Target: an LppA family lipoprotein from Saccharopolyspora, possibly a single domain of it.

Target sequence: MDEQETELVRRPSIEEVHLRYSDMDARLKQQLSANFPWMHWERVQDVNRAACADFDAFKNVAESWTLGIWGTEGNMPDADWARAQQIFADVTGEFGFTPPRTIVDRSGNHRVTTADQYGATYNFGSGKRTSFSGETGCHLPQTEQDKQAPPPQ

Starting minibinder: MTIEELEKAIYKKVDKLLKEGKNIQILNKAVSQARQILYERYDPDDDISLEDLVDIVLNVLLEVAKKKSEEEKKKKVSQL

Co-folded model of the target and the binder:
Amino acid sequence: MDEQETELVRRPSIEEVHLRYSDMDARLKQQLSANFPWMHWERVQDVNRAACADFDAFKNVAESWTLGIWGTEGNMPDADWARAQQIFADVTGEFGFTPPRTIVDRSGNHRVTTADQYGATYNFGSGKRTSFSGETGCHLPQTEQDKQAPPPQ
Amino acid sequence: MTIEELEKAIYKKVDKLLKEGKNIQILNKAVSQARQILYERYDPDDDISLEDLVDIVLNVLLEVAKKKSEEEKKKKVSQL
């Protein structure tokens, strides 16, 4: 088993990171709504599971999920975007994501992206509507992780 | 066109690409990003046509697939 495959075994399970990212989603909604009371978050897209073929030894069992889309009607005004982006950065930073990188920054249209150590990415943007969305890196289901003999994961 | 109709068009493209052997992990991620962008920007009063929106989604899907193919080629060479 090469170093990449050893790393996959040592990562948290897909279920563990899903719970952790779900907690982050809840905190994002809470903190953004507290600062921008016009926001009323809705689930725009549900979680979707897929196989992850990045690691040959585990290509039939490893998974990478899209975590869905949380969205709200309304544009984030240009004057408020820096504060909204800072809230996004602070919350995701508490969960191990890097400082966000700007992808779009123009009047009425903003978008940033961030990633964590496992290759998960989150995107936060605003145009006609405002939303954030995440995708996990590659992880094993807990049951497959349990099959891997010591050392502990 | 409604968001639901756009989503149906996206899923038809994904299904076609899967039948052509494209990696489902890459497609799911590209579709999720494309749907987020459409959700943020779609306005029926805007000049952007449905055809243009579908082309944006297709271009994202193709770019993601191209980058993944290039990474696999590099990885294969370095593992010899």

All structures and binding changes described here were predicted by computation; none was observed experimentally.

## Design 1

The binder received p.Lys29Pro, p.Glu40Gln and p.Leu80Ile. On its second helix, Lys29 had hydrogen-bonded to target Ser64 and Thr136, and Glu40 had salt-bridged target Arg111. Terminal Leu80 had no steady contact.

The result was a poorer predicted binder than the starting design, which remained the incumbent. It could not be docked with confidence, plausibly because proline disrupted the binding helix.

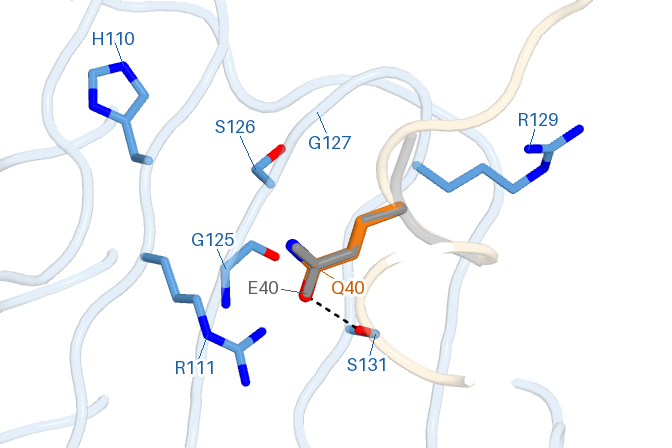
The p.Glu40Gln site near target Arg111 and Ser131, with the old side chain gray, the new one orange and target residues blue. These views use one predicted model apiece and draw its polar contacts as dashes; a bond that most other predictions lack is treated as absent in the text.

## Design 2

This design combined p.Arg35Ser, p.Tyr39Leu and p.Lys75Ser. On helix 2, Arg35 had rested against target Gln45, while Tyr39 lay against target Val44, Gly71, Arg129 and Ser131 and hydrogen-bonded to Glu42 and Thr72. Lys75 had no target partner.

The set was predicted to be strongly deleterious, and no reliable complex emerged. Leucine lacks tyrosine's flat ring and hydroxyl, a likely contributor.

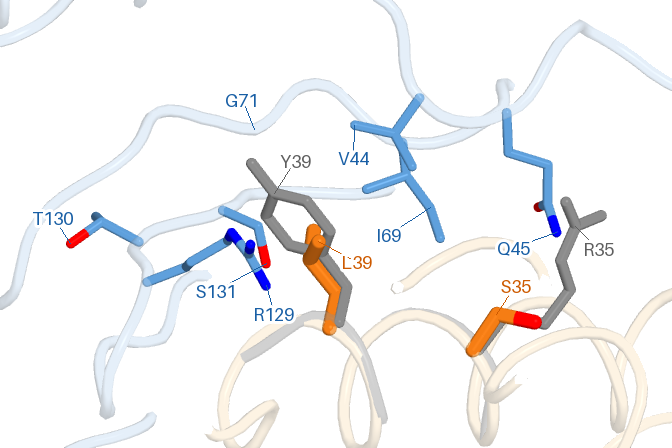
The p.Tyr39Leu and p.Arg35Ser sites with target Val44, Gln45 and Arg129.

## Design 3

The replacements p.Tyr39Thr, p.Glu40Asp and p.Arg41Asp covered the end of helix 2. Besides Tyr39's contacts, these positions had supplied Glu40's bonds to target Arg111, Lys128, Arg129 and Ser131. Arg41 had sat near the like-charged target Arg106.

This was a much poorer predicted binder, with an uncertain placement. The shorter side chains probably could not reach the old partners, and all favor helices less.

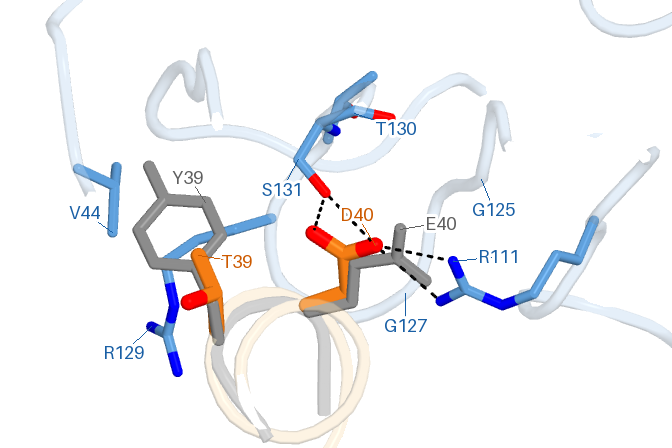
The p.Glu40Asp and p.Tyr39Thr sites with target Val44, Arg111 and Ser131.

## Design 4

Here the replacements were p.Gln33Asn, p.Glu40Lys and p.Lys75Leu. Gln33, on helix 2, had hydrogen-bonded to target Glu135, Glu40 had paired with target Arg111, and Lys75 lay off the interface.

Together they were predicted to be highly deleterious, leaving no dependable binding mode. Lys40 would have brought positive charge to an already basic target patch, and Asn33 may have been too short.

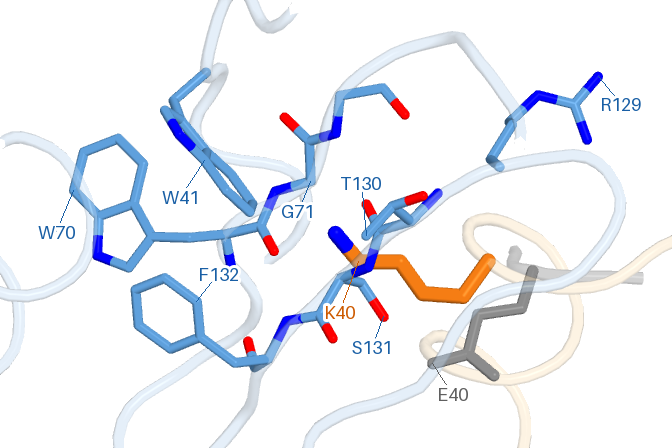
The p.Glu40Lys variant laid onto the earlier design's pose, with target Trp70, Arg129 and Ser131.

## Design 5

The next design carried p.Arg35Phe, p.Glu40Gln and p.Lys67Glu. Arg35 had touched target Gln45, Glu40 had held the Arg111 salt bridge, and loop residue Lys67 had no lasting contact.

It was a better predicted binder and became the incumbent. In a shifted pose, Phe35 covered target Ile69 as well as Gln45. Gln40 gave up the salt bridge but hydrogen-bonded to the target backbone at Gly125 and Ser131, while Glu67 stayed unengaged. Nonpolar packing and amide hydrogen bonding may both have helped. Glutamine's presence here also pointed to proline as the problem in design 1.

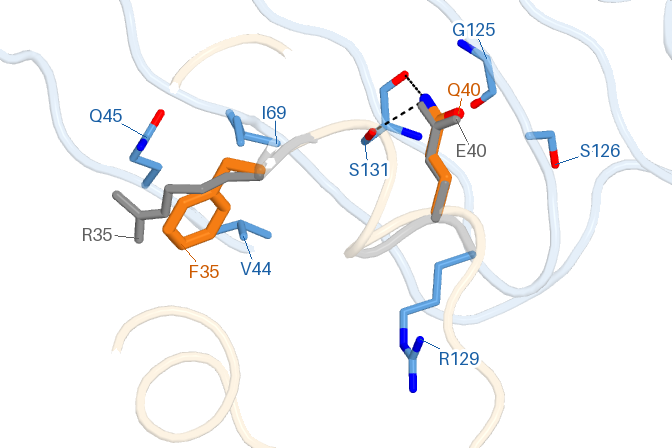
The p.Glu40Gln and p.Arg35Phe sites with target Gln45, Ile69, Gly125 and Ser131.

## Design 6

The incumbent received p.Arg41Tyr, p.Lys75Glu and p.Ser78Lys. Arg41 had been close to target Arg106, which the backbone of Ser78, in helix 4, hydrogen-bonded. Lys75 had been free.

A much poorer predicted binder resulted. Tyr41 packed against target Asn109 and Gly127, but position 78 lost its contact and binder Gln40 lost its bond to target Gly125. These changes did not clearly explain so large a drop.

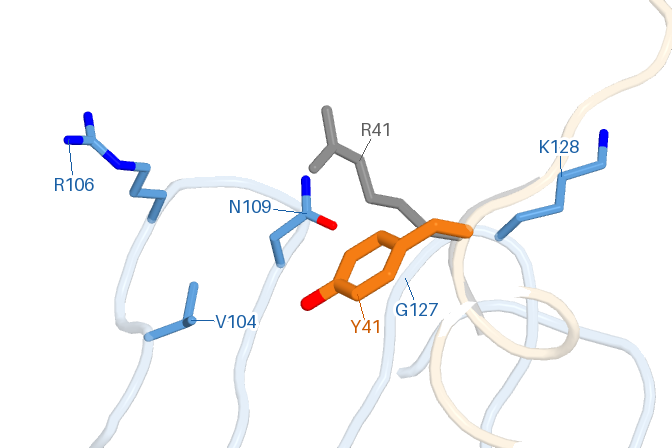
The p.Arg41Tyr site with target Arg106, Asn109 and Gly127.

## Design 7

This design introduced p.Asn28Phe and p.Val31Ile in helix 2 and p.Ala65Asn in a loop. None of the old residues had consistently touched the target.

The combination was predicted to be beneficial and was carried forward. Phe28 lay across target Ala50, Ser64, Trp65 and Thr66, and the pose shifted, bringing binder Glu7 and Tyr11 against target Asn48. Ile31 and Asn65 made no steady contact. Burial of the new ring was the likeliest cause, though it was not tested alone.

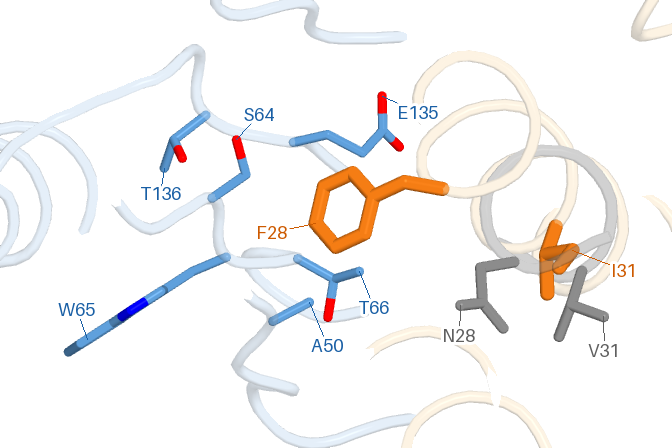
The p.Asn28Phe and p.Val31Ile sites with target Ala50, Ser64, Trp65 and Thr66.

## Design 8

The replacements were p.Leu18Ser, p.Phe35Asn and p.Gln36Glu. Leu18, on helix 1, had packed against target Ala51, and Phe35 against target Gln45. Gln36, on helix 2, had hydrogen-bonded to target Arg111, Asn123, Ser131 and Ser133.

The design was a poorer predicted binder than the incumbent. Ser18 bonded to the target backbone and Glu36 salt-bridged target Arg111, but the Asn123 bond disappeared and Asn35 only grazed the surface. Glutamate cannot donate hydrogen bonds as glutamine does, and lost nonpolar bulk may have added to the cost.

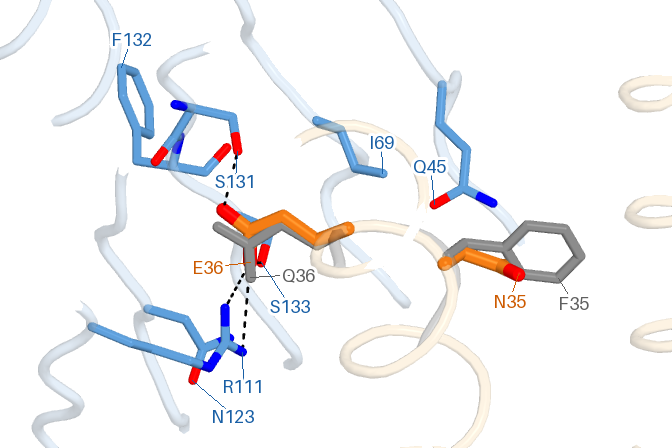
The p.Gln36Glu and p.Phe35Asn sites with target Gln45, Arg111 and Asn123.

## Design 9

Next came p.Phe35Tyr, p.Gln36Trp and p.Tyr42Thr. Phe35 had leaned on target Gln45, Gln36 had anchored a hydrogen-bond network, and the backbone of loop residue Tyr42 had bonded to target Arg129.

These replacements were predicted to be strongly deleterious, and no convincing complex formed. Tryptophan was probably too bulky for the polar site around position 36.

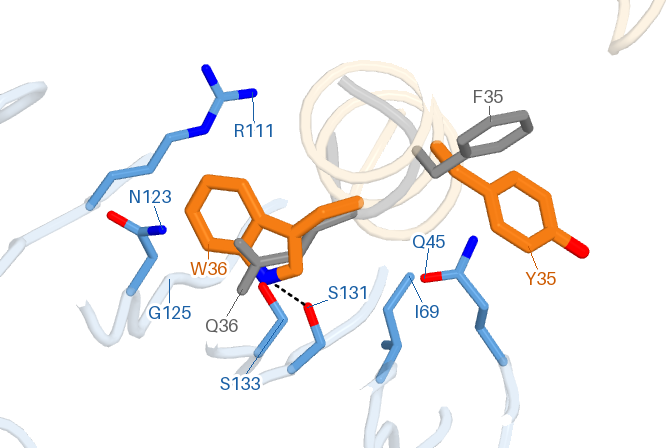
The p.Gln36Trp and p.Phe35Tyr sites with target Gln45, Ile69 and Ser133.

## Design 10

This design combined p.Gln36Phe, p.Tyr42Glu and p.Glu67Arg. Gln36 and Tyr42 had the contacts just described, and Glu67 had by now formed a salt bridge with target Arg101 and a hydrogen bond with Thr113.

It was a far poorer predicted binder. Phe36 packed broadly, including against target Ile69 and Phe132, but made no hydrogen bonds. Glu42 scarcely reached the target, and Arg67 disengaged. Extra packing apparently could not offset the lost polar interactions.

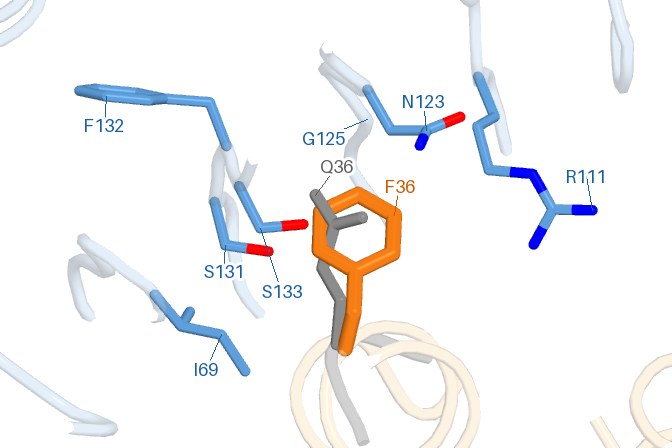
The p.Gln36Phe site with target Ile69, Arg111, Asn123 and Phe132.

## Design 11

The replacements here were p.Leu18Thr and p.Glu63Thr. Leu18 had touched target Ala51, and Glu63, on helix 3, had touched target Ile103.

The pair was predicted to be deleterious. Both threonines kept those contacts and Thr18 added target Cys52, but binder Phe35 left target Gln45 and Tyr39 lost its bond to target Glu42. A small repositioning may have loosened helix 2.

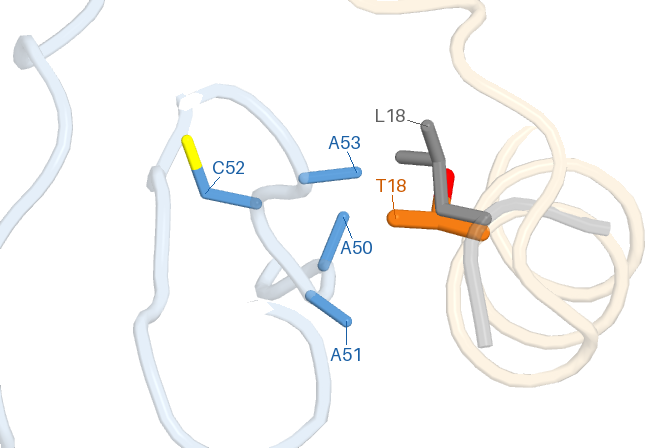
The p.Leu18Thr site with target Ala50, Ala51 and Cys52.

## Design 12

The incumbent received p.Asp15Leu, p.Gln40His and p.Glu67Leu. Asp15, on helix 1, had touched target Ala50 and bonded to the Ala51 backbone. Gln40 had hydrogen-bonded to target Ser131, and Glu67 had paired with target Arg101.

This gave a much poorer predicted binder whose position could not be trusted. The leucines could not form the polar bonds of the acids, and histidine may have fitted less well than glutamine.

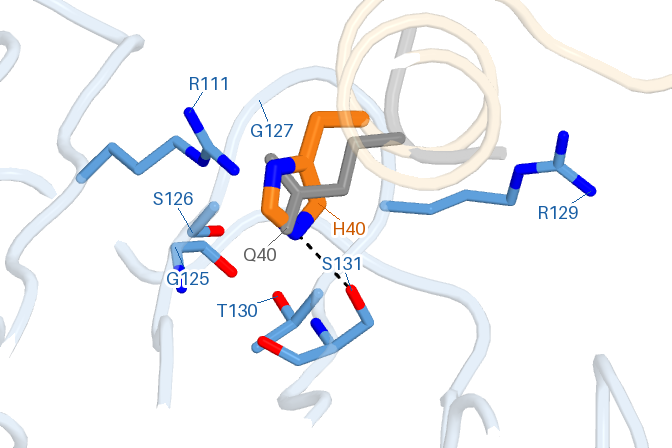
The p.Gln40His site with target Gly125, Arg129 and Ser131.

## Design 13

This design paired p.Gln40His with p.Glu7Thr and p.Asp15Trp. On helix 1, Glu7 had contacted target Gln45 and Asn48, and Asp15 target Ala50 and Ala51. Gln40 had bonded to target Ser131 and the Lys128–Arg129 backbone.

The predicted effect was severely deleterious. Thr7 hardly reached target Gln45, and Trp15 packed on target Arg49 and Ala50 while binder Leu18 and Lys19 left target Ala51. His40 kept the Ser131 bond but lost the backbone bond to Arg129. Tryptophan may have displaced helix 1, although histidine remained a suspect too.

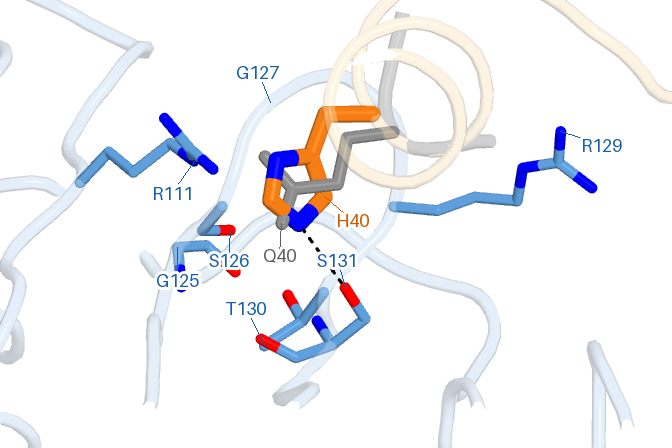
The p.Gln40His site with target Gly125, Ser126, Thr130 and Ser131.

## Design 14

The replacements were p.Tyr39Ala, p.Asp43Ser and p.Glu63Ala. Tyr39 had occupied the site between target Val44, Gly71 and Arg129. Loop residue Asp43 had salt-bridged target Lys128 and Arg129, and Glu63 had touched target Ile103.

The outcome was a far poorer predicted binder with no credible docking. Removing both the ring and the nearby negative charge probably undid this end of the interface.

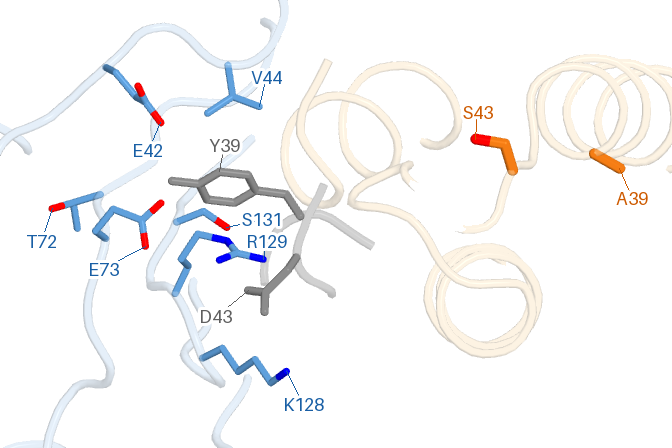
The p.Tyr39Ala and p.Asp43Ser variant laid onto the earlier design's pose, with target Glu42, Lys128 and Arg129.

## Design 15

Helix 3 received p.Leu53Phe and p.Glu63Thr. Leu53 had no regular target contact, and Glu63 had rested on target Ile103.

The pair was predicted to be beneficial, making this the incumbent. Thr63 kept the Ile103 contact, and Phe53 stayed off the interface. Binder Gln25 bonded to target Ser64 and Gln36 reached target Phe132, though Asp15 lost its contacts. The gain may have come indirectly from packing within the binder. Because Thr63 was shared with design 11, it was unlikely to explain either outcome alone.

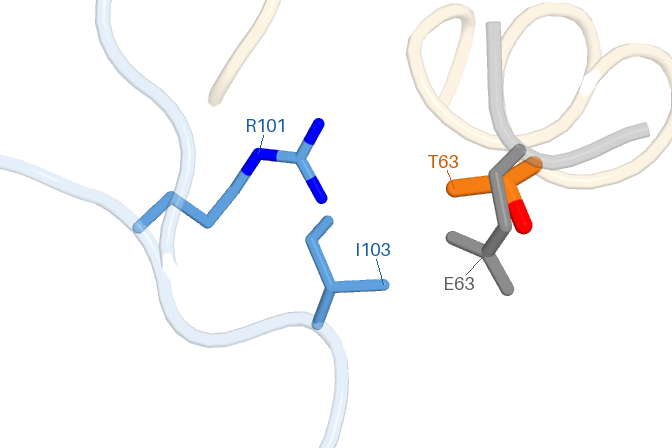
The p.Glu63Thr site with target Arg101 and Ile103.

## Design 16

This design carried p.Glu7Gln, p.Tyr11Arg and p.Gln79Ala. On helix 1, Glu7 had hydrogen-bonded to target Gln45 and Tyr11 had packed against target Asn48. Gln79, in helix 4, had no partner.

Relative to the incumbent, it was a poorer predicted binder. Gln7 only brushed the target, and Arg11 exchanged ring packing for a hydrogen bond to Asn48. That exposed bond may have been worth less than the contacts lost.

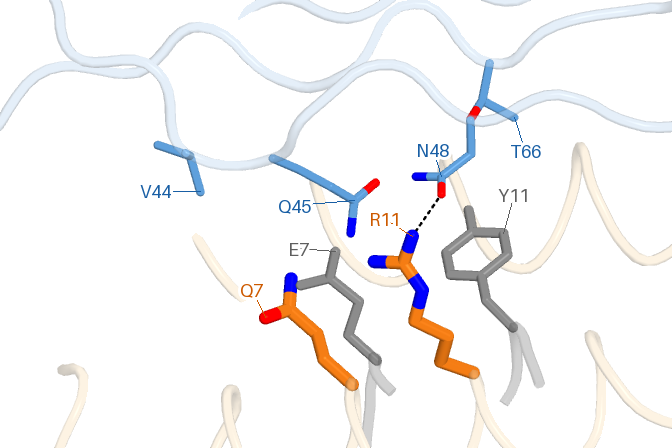
The p.Tyr11Arg and p.Glu7Gln sites with target Gln45 and Asn48.

## Design 17

The replacements p.Val64Thr, p.Lys68Tyr and p.Lys76Met fell in helix 3, the following loop and helix 4. None of these positions had a steady target contact in the incumbent.

The design was a better predicted binder and took its place. Thr64 lightly touched target Arg101 and Ile103, while Tyr68 and Met76 remained unengaged. Binder Phe35 regained target Gln45 and Thr63 left target Ile103. The contacts offered no clear explanation.

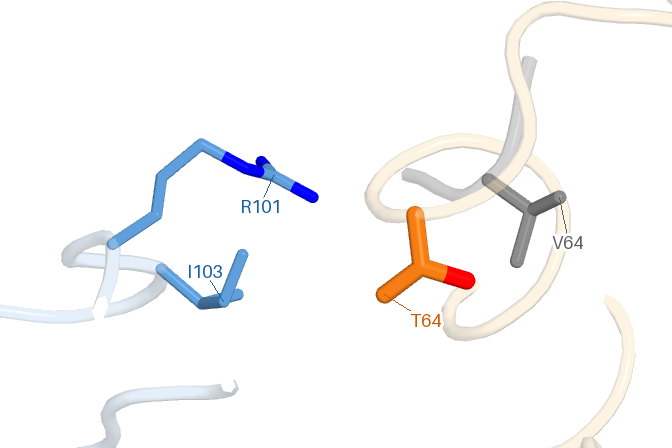
The p.Val64Thr site with target Arg101 and Ile103.

## Design 18

Helix 2 received p.Lys29Arg, p.Gln36Arg and p.Gln40Phe. Lys29 had contacted target Gly119 and Glu135, and both glutamines had hydrogen-bonded to target Ser131 and its surroundings.

The changes were predicted to be strongly deleterious, with no well-defined complex. Arg36 would have faced the like-charged target Arg111, and the Phe40 ring could not replace an amide's hydrogen bonds.

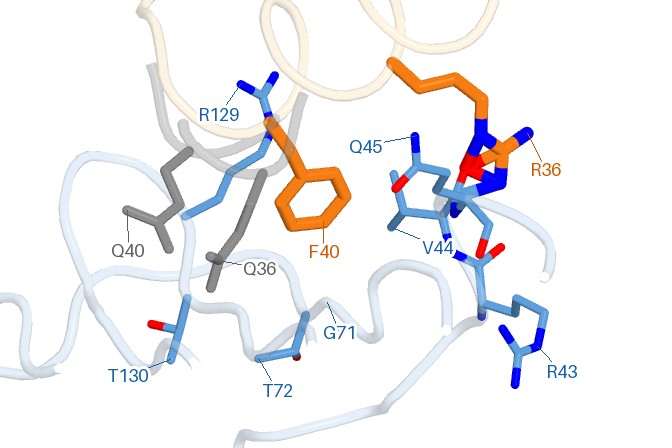
The p.Gln40Phe and p.Gln36Arg sites with target Val44, Gln45 and Arg129.

## Design 19

This design combined p.Tyr11Trp, p.Leu18Asn and p.Ser32Thr. Tyr11 had packed on target Asn48 and Leu18 on target Ala50. Ser32, on helix 2, had touched target Thr66 and hydrogen-bonded to Glu135.

It was a poorer predicted binder, so the incumbent stayed. Trp11 spread onto target Gln45 and Thr66, and Asn18 bonded to the target Ala51 backbone. However, binder Thr32 and Gln33 both lacked the former bonds to target Glu135. Threonine's extra methyl group may have crowded that spot.

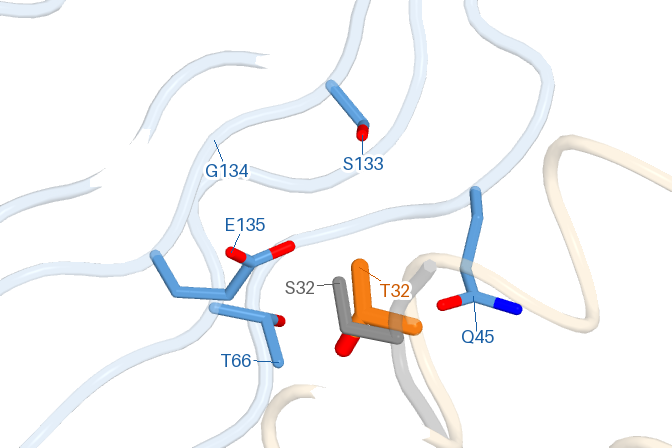
The p.Ser32Thr site with target Thr66, Ser133 and Glu135.

## Overall best design

Design 17, which accumulated the replacements from designs 5, 7 and 15 along with its own, was a far better predicted binder than the start, and its interface was modelled with confidence.

Final sequence: MTIEELEKAIYKKVDKLLKEGKNIQILFKAISQAFQILYQRYDPDDDISLEDFVDIVLNVLLTTNKEYSEEEKKKMVSQL

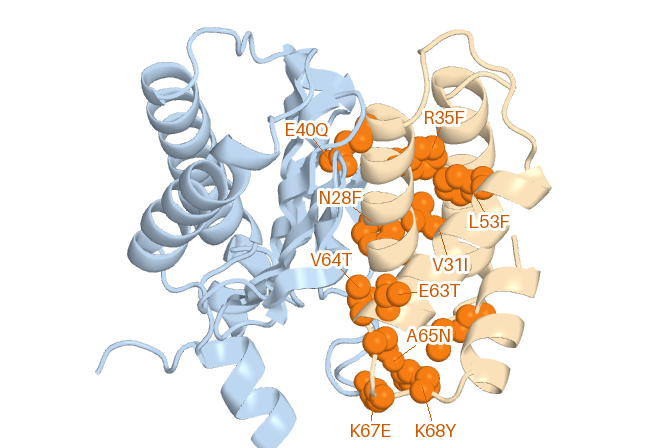
The whole final complex, with the target pale blue, the binder pale orange and side chains differing from the start as orange spheres.

## What the target wants

The predictions favored binder helix 2 lying across the target's strands, with a polar center and aromatic residues on either side. Since replacements always came in groups, preferences at single positions remain inferences.

Binder Gln36 and Gln40 supplied amide hydrogen bonds around target Ser131, and Tyr39 offered a ring and hydroxyl near target Val44 and Glu42. Phe28 covered target Ala50, Trp65 and Thr66, and Phe35 rested on target Gln45. Small Ser32 and longer Gln33 bonded to target Glu135, while acidic Asp43 matched target Lys128 and Arg129. On helix 1, acidic Glu7, aromatic Tyr11 and nonpolar Leu18 supported the edge of the interface.

The predictions disfavored designs with proline in helix 2, a smaller residue at binder position 39, rings or positive charge at 36 or 40, or small polar residues at 18 or 35. New contacts did not reliably improve predicted binding when they came at the expense of established hydrogen bonds.